# Minibinder design against a Ktedonobacterales nitroreductase

The target is a nitroreductase from Ktedonobacterales.

Target sequence: MSTDAISSTPPRNPPKFLNNVMKFVLASPLHSIFSKSLLLLTFTGRKSGKSFTIPLGYRQDGNTIFLFTDHKWWKNLVGNAPVTLHLKGKQVSGTAEVIEDKEVTEKELQTFLLVNPNAARAYSVTMDAAGQPDPNQLRDAARRFMHIRIHLA

Starting binder sequence: DSEEDEELYDEAEDRYEEAYRNYEENPSEETQKAFIVAALTLATVEALQGRGGPFLESFFNVN

Predicted complex (target, then binder):
């Protein structure tokens, strides 16, 4: 029985030393704790030209990786940006595709949550006893989150 | 199982919020260490439970 449909992400801006700790952990051998269920996405920031690496949950189907975010970094991926992934212990290259069609986003988010039901809380989506996402909440989430496909080389 | 997973996640989240408040109210080496541990614990629980890493992602703001 779901007790909480609200995002678990804290509303505060945590101190920057935590950002440094998290970056240090991901750059160290301890990243292996996270790499079992997360990938690392590396892309070039369009404003700065600097390289950025973001840890993300994902679904893979063949050579396509499916990602969702409500953070603005997705704007750096428009125009089929080249990316690299650290995926299951390997570095792979790919091309990002930002999905603007909300009906496509909703369908692919549904599939994502059926495969990864524990992720539903992050999208404020309730999964019922039969394992199905609430259709109204799913539709709302598809409008709050940007969907990205990564096409692996 | 999923109820137990939610309880463990809620506990980690509560400890993170408590450590955050303690650090804000009394910044010190001890409260900073507790804050770091609580943040890493929540990130780890989130990853091990397959939640997609939204807490961990939030520390990598590129905006």
């Amino acid at each position: 029985m779901s007790t909480d449909a609200i995002s678990s992400t804290p509303p505060r801006n945590p101190p920057k030393f935590l950002n440094n700790v998290m970056k240090f952990v991901l750059a160290s051998p301890l990243h292996s704790i996270f790499s079992k269920s997360l990938l690392l996405l590396t892309f070039t920031g369009r404003k700065s030209g600097k390289s950025f690496t973001i840890p993300l949950g994902y679904r893979q189907d063949g050579n396509t990786i499916f990602l969702f975010t409500d953070h603005k970094w997705w704007k750096n991926l428009v125009g089929n940006a080249p990316v690299t992934l650290h995926l299951k212990g390997k570095q792979v290259s790919g091309t990002a595709e930002v999905i603007e069609d909300k009906e496509v986003t909703e369908k692919e988010l549904q599939t994502f949550l059926l495969v990864n039901p524990n992720a539903a809380r992050a999208y404020s989506v309730t999964m019922d006893a039969a394992g199905q996402p609430d259709p109204n909440q799913l539709r709302d989430a598809a409008r709050r989150f940007m969907h990205i496909r990564i096409h692996l080389a | 199982d999923s109820e137990e997973d939610e309880e463990l996640y809620d506990e980690a989240e509560d400890r993170y919020e408590e450590a955050y408040r303690n650090y804000e109210e009394n910044p010190s080496e001890e409260t900073q260490k507790a804050f770091i541990v609580a943040a890493l614990t929540l990130a780890t629980v989130e990853a091990l439970q397959g939640r997609g890493g939204p807490f961990l992602e939030s520390f990598f703001n590129v905006n």

All structures and binding effects described here are predicted by computation, not measured in a laboratory.

## 1. D10E + F60L + N63D

With D10E + F60L + N63D, predicted binding is much weaker than for the starting binder, which remains the parent sequence. In the binder's third helix, F60 lies against target M22, K23, L26 and P55, and the smaller leucine loses M22. In the first helix, D10 forms a salt bridge with target R121, which the longer glutamate only grazes despite having the same charge. Binder Y20 also loses its hold on target N13 and P14, while the new terminal D63 makes little contact. Any of these losses could contribute.

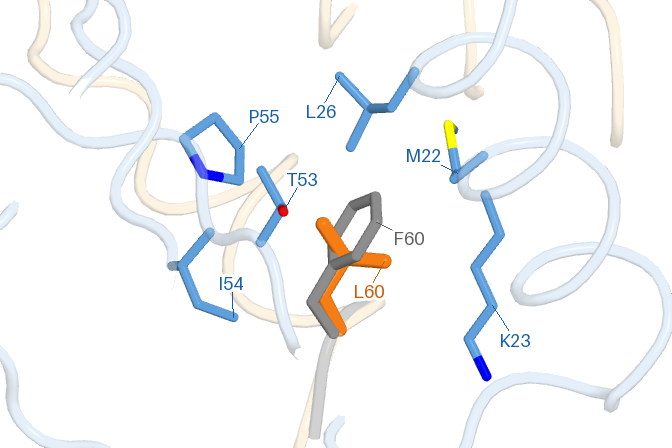
F60L, with the old side chain in gray, the new one in orange, and target M22, K23, L26, T53, I54 and P55 in blue. In every panel, a dashed line is a polar contact in that particular model; the text follows the consensus of the predictions, so the two can differ.

## 2. E6M + Y9R + I36P

The mutant E6M + Y9R + I36P is predicted to bind far more weakly, and its position on the target is uncertain. In the parent sequence, E6 pairs with target R121 and Y9 rests against it. The mutations remove a negative charge and add a positive one beside that arginine. I36, in the binder's second helix, covers target F17 and V21, and proline, which lacks a backbone amide hydrogen, may distort this helix. The mutant is discarded.

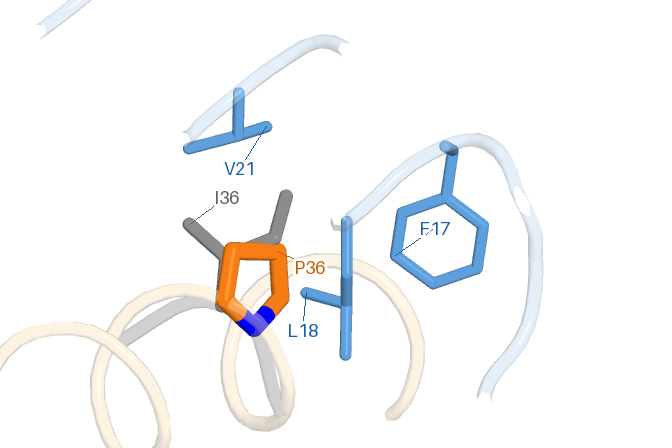
I36P laid onto the parent's pose, near target F17, L18 and V21.

## 3. D5Y + F35Y + L40A

D5Y + F35Y + L40A also gives much weaker predicted binding, with no reliable bound arrangement, so the parent sequence stays. Binder F35 normally meets target P15, F17 and L18, while L40 meets V21 and M22. Tyrosine brings a hydroxyl to this nonpolar surface, and alanine is probably too short to cover what leucine does. Binder D5 only brushes target N118, so the second-helix mutations are the likelier causes.

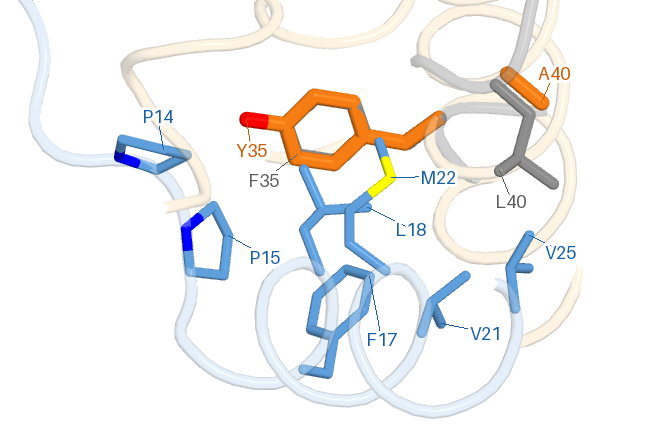
F35Y and L40A laid onto the parent's pose, with target P15, F17, L18, V21 and M22.

## 4. E17R + L40A + E57L

Predicted binding falls sharply for E17R + L40A + E57L, which has no dependable pose and is set aside. Binder E57, in the third helix, hydrogen-bonds to target T69 and W73 and lies against L56 and H71. A leucine side chain cannot make those bonds. However, the mutant also shortens L40 again and reverses the charge of E17, at the fringe of the interface near target R12, so the cost cannot be assigned to E57L alone.

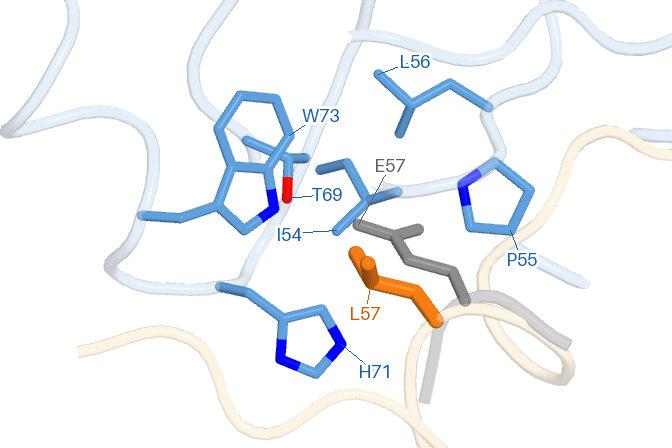
E57L beside target L56, T69, H71 and W73.

## 5. E6D + Y9H + E57T

E6D + Y9H + E57T is likewise much weaker in predicted binding, and it cannot be placed confidently on the target. Aspartate keeps the charge of binder E6 with less reach toward target R121, and histidine offers that arginine a smaller ring than Y9 does. Threonine can form hydrogen bonds, but it is uncharged and may be too short to reach target T69 and W73. The parent sequence is retained.

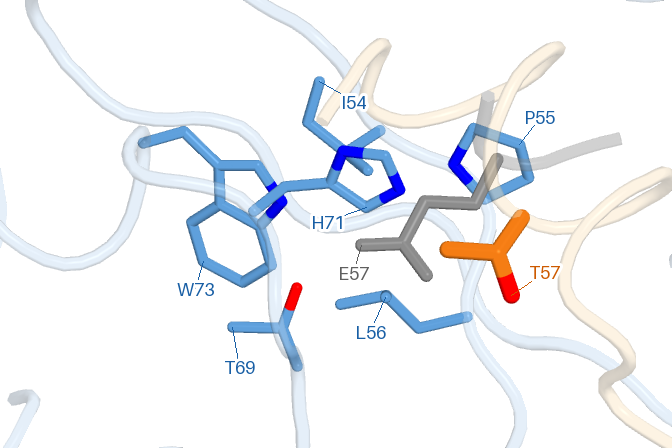
E57T laid onto the parent's pose, near target L56, T69, H71 and W73.

## 6. S2P + F35L

S2P + F35L leaves predicted binding essentially unchanged and is not adopted. Binder position 2 has no lasting contact with the target as either residue. At position 35, leucine keeps target L18 but gives up P15 and F17, and binder Y20 slips away from target P14. The lost contacts carry no evident cost, which suggests that position 35 does not need an aromatic ring.

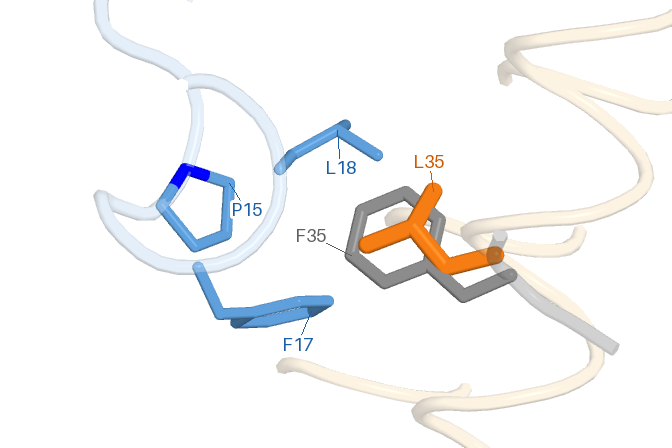
F35L with target P15, F17 and L18.

## 7. F59L + V62P + N63D

Predicted binding is stronger with F59L + V62P + N63D, and this mutant becomes the parent sequence. In the third helix, L59 keeps the phenylalanine's contacts with target P14, L18 and M22, and a backbone hydrogen bond to N19 appears. In the binder's tail, P62 loses target F43 but stays against F52 and W73. D63 now lies along target K72 and hydrogen-bonds to the backbone of K72 and W73, where N63 had no steady partner. Binder L48 also gains target I33.

The same aspartate hardly reaches the target in mutant 1. The rigid proline may help position it here, although no mutant tests that separately.

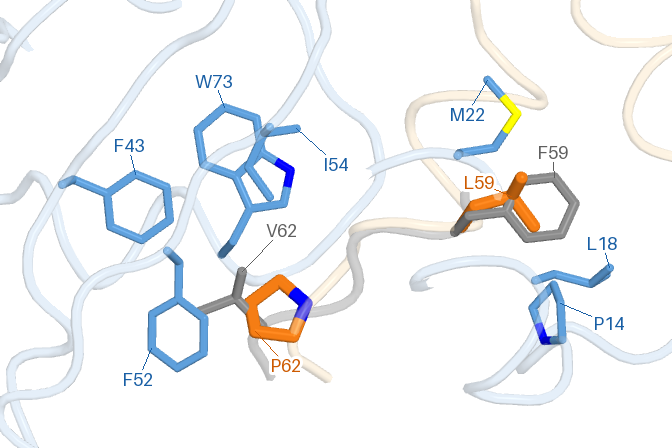
F59L and V62P, with target P14, L18, M22, F43, F52 and W73.

## 8. A39D + D63E

For A39D + D63E, predicted binding is far weaker and no convincing pose emerges, so the parent sequence is kept. Binder A39 sits against target L18 in the nonpolar face of the second helix. An aspartate there would probably have to shed water without finding a compensating charge. Lengthening D63 could also disturb its hydrogen bonds to the target backbone at K72 and W73.

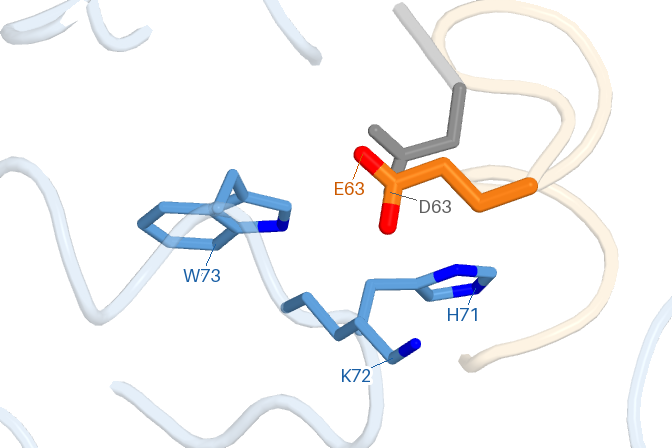
D63E near target H71, K72 and W73.

## 9. F35M + R51K + P54V

The mutant F35M + R51K + P54V has weaker predicted binding and is dropped. Locally, little changes: M35 still meets target P15, F17 and L18, K51 still meets N118, and V54 still meets A122. K51 even avoids the close approach of like charges between binder R51 and target R121. Elsewhere some packing is gained, but binder A47 loses its backbone hydrogen bond to target S37, and D63 loses its bond to W73. Replacing the proline early in the third helix may shift the binder's geometry, but the contacts do not identify a cause.

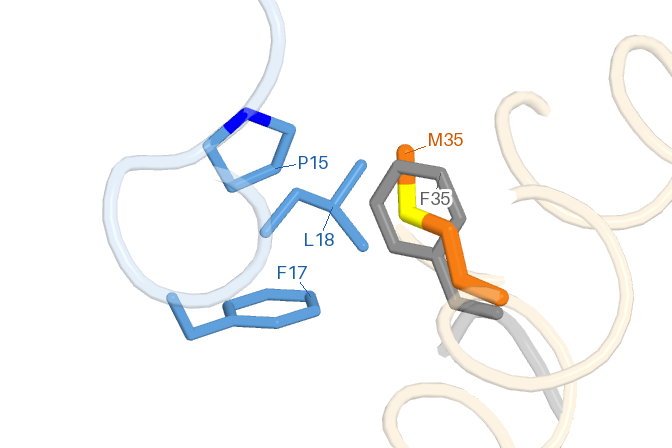
F35M against target P15, F17 and L18.

## 10. D5Q + E17D + F35L

D5Q + E17D + F35L strengthens predicted binding, and all three mutations pass into the parent sequence. Q5, in the first helix, forms a hydrogen bond to target N118, where D5 had no steady contact. D17 only skims target S7, P10 and P11. This time L35 keeps target P15, F17 and L18. Because F35L brings no gain in mutant 6, the new hydrogen bond is a plausible contributor, though the two mutants have different backgrounds.

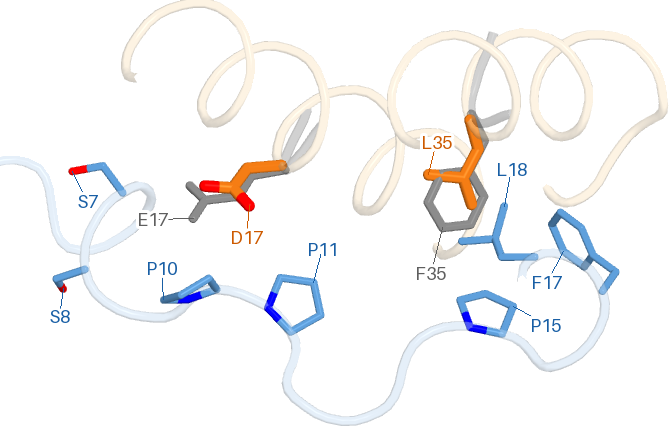
F35L and E17D, with target S7, S8, P10, P11, P15, F17 and L18.

## 11. A43L + R51S + L56M

A large drop in predicted binding follows A43L + R51S + L56M, along with the loss of a credible pose. Binder A43 and L56 both touch target F34, and L56 also meets M22 and P55. Leucine may be too bulky for the alanine's space, and methionine changes the shape of the neighboring packing. Serine removes a positive charge near target R121, but probably also the contact that R51 makes with N118. None of these mutations is kept.

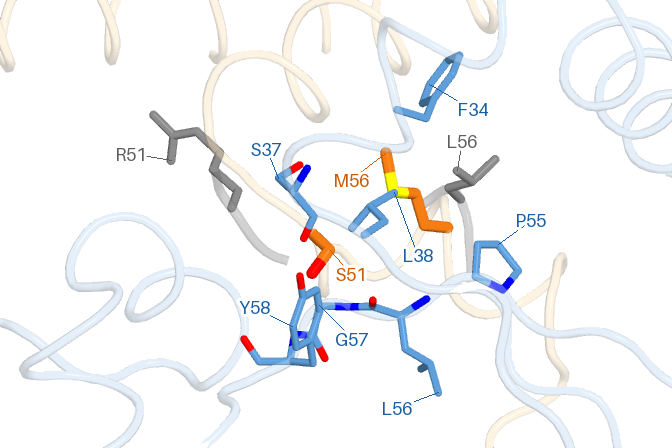
R51S and L56M laid onto the parent's pose, near target F34, S37, L38, P55, L56 and G57.

## 12. Q5E + Y9F

Q5E + Y9F weakens predicted binding, and the parent sequence stands. Glutamate is about the size of glutamine, but its side chain cannot donate a hydrogen bond, and binder position 5 now makes only glancing contact with target N118. F9 still rests on target R121. The lost bond is the visible difference and fits the result of mutant 10, although removing the tyrosine hydroxyl may also matter.

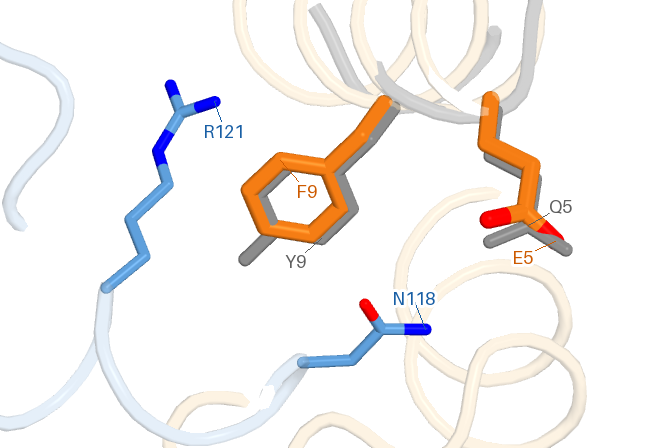
Y9F and Q5E beside target N118 and R121.

## 13. D17E + L35I + F60I

With D17E + L35I + F60I, the binder is predicted to bind more weakly, so this mutant is not carried forward. E17 remains peripheral, and I35 keeps the leucine's partners. I60 retains target M22, K23, L26 and P55 and gains a backbone hydrogen bond to N19, but no longer reaches I54. Binder L40 and L48 also lose target V21 and I33, respectively. A smaller residue at position 60 may let the hydrophobic interface loosen.

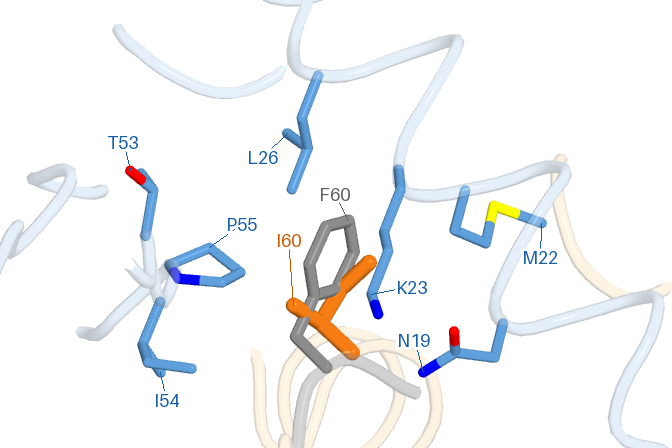
F60I among target N19, M22, K23, L26, I54 and P55.

## 14. Y23M + F60H

Predicted binding is again weaker for Y23M + F60H, leaving the parent sequence in place. Binder Y23, in the first helix, lies against target F17, which methionine scarcely reaches. H60 keeps target M22, L26 and P55 but loses K23 and I54, and binder L40 again loses target V21. Histidine is smaller and more polar than phenylalanine, so it probably suits this largely nonpolar patch less well.

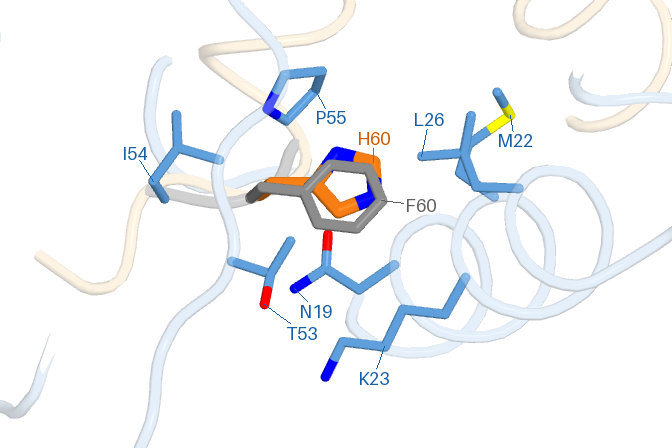
F60H with target M22, K23, L26, I54 and P55.

## 15. T44I + L59V

T44I + L59V yields stronger predicted binding and becomes the parent sequence. In the second helix, T44 only brushes target I33 and F34, whereas isoleucine packs against both, replacing a hydroxyl with hydrocarbon beside two hydrophobic side chains. V59 keeps target P14, L18 and M22 and the backbone hydrogen bond to N19, and now packs against N19 too. Binder L40 gains target V25, while L35 loses L18, and Y16 and Y20 lose P11. Better burial at position 44 is a reasonable explanation, but either mutation could be responsible.

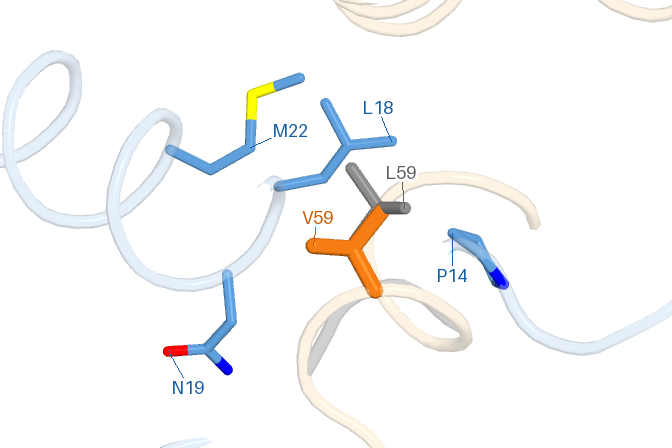
L59V with target P14, L18, N19 and M22.

## 16. A47V + V59F + P62V

A47V + V59F + P62V is weaker in predicted binding and is rejected. The mutant gains nonpolar contacts: V47 reaches target L38, and V62 regains F43. Yet backbone hydrogen bonds disappear between binder position 47 and target S37, position 59 and target N19, and binder G52 and target G57. The larger side chains at 47 and 59 may hold the two proteins slightly apart, at a cost the added packing does not repay.

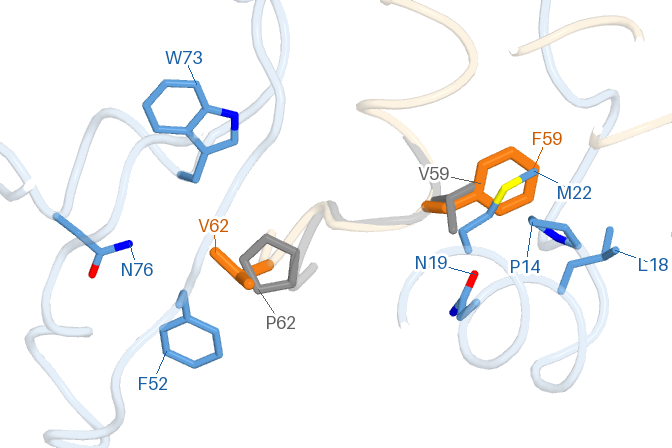
V59F and P62V, with target P14, L18, N19, M22, F52 and W73.

## The final design

Mutant 15 is the best design overall, with a confidently modelled interface and much stronger predicted binding than the starting binder. It carries D5Q + E17D + F35L + T44I + F59V + V62P + N63D.

Final binder sequence: DSEEQEELYDEAEDRYDEAYRNYEENPSEETQKALIVAALTLAIVEALQGRGGPFLESVFNPD

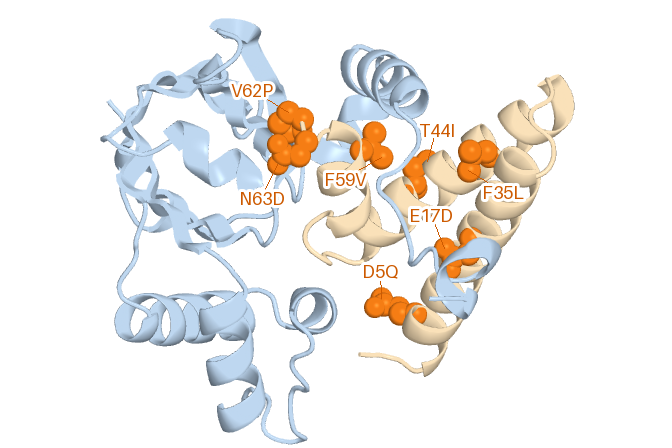
The final complex, with the target in pale blue, the binder in pale orange, and side chains that differ from the start as orange spheres.

## What this target wants from a binder

The predictions favor a hydrophobic face covering target F17, L18, V21, M22, V25, I33 and F34. The binder supplies it through L35, I36, L40, I44, L48 and L56, with small alanines at 39, 43 and 47 where the fit appears close. Leucine or valine at 59 accompanies stronger predicted binding. Position 60 seems to need phenylalanine, since every mutant that replaces it is weaker in the predictions, although each carries other mutations too.

Around this face, the models favor acidic residues at binder positions 6, 10 and 13 and a tyrosine at 9 to engage target R121. They also favor Y23 against target F17, E57 for hydrogen bonds to target T69 and W73, and P62 against target F52 and W73. Q5 and D63 arrive with gains in predicted binding, but their hydrogen bonds are not evident in the final model, so their roles are less certain.

The predictions argue against charged or polar groups in the hydrophobic face, proline within the second helix, shortening L40, and added positive charge near target R121. They also caution against extra bulk that comes at the expense of backbone hydrogen bonds to target N19, S37 and G57.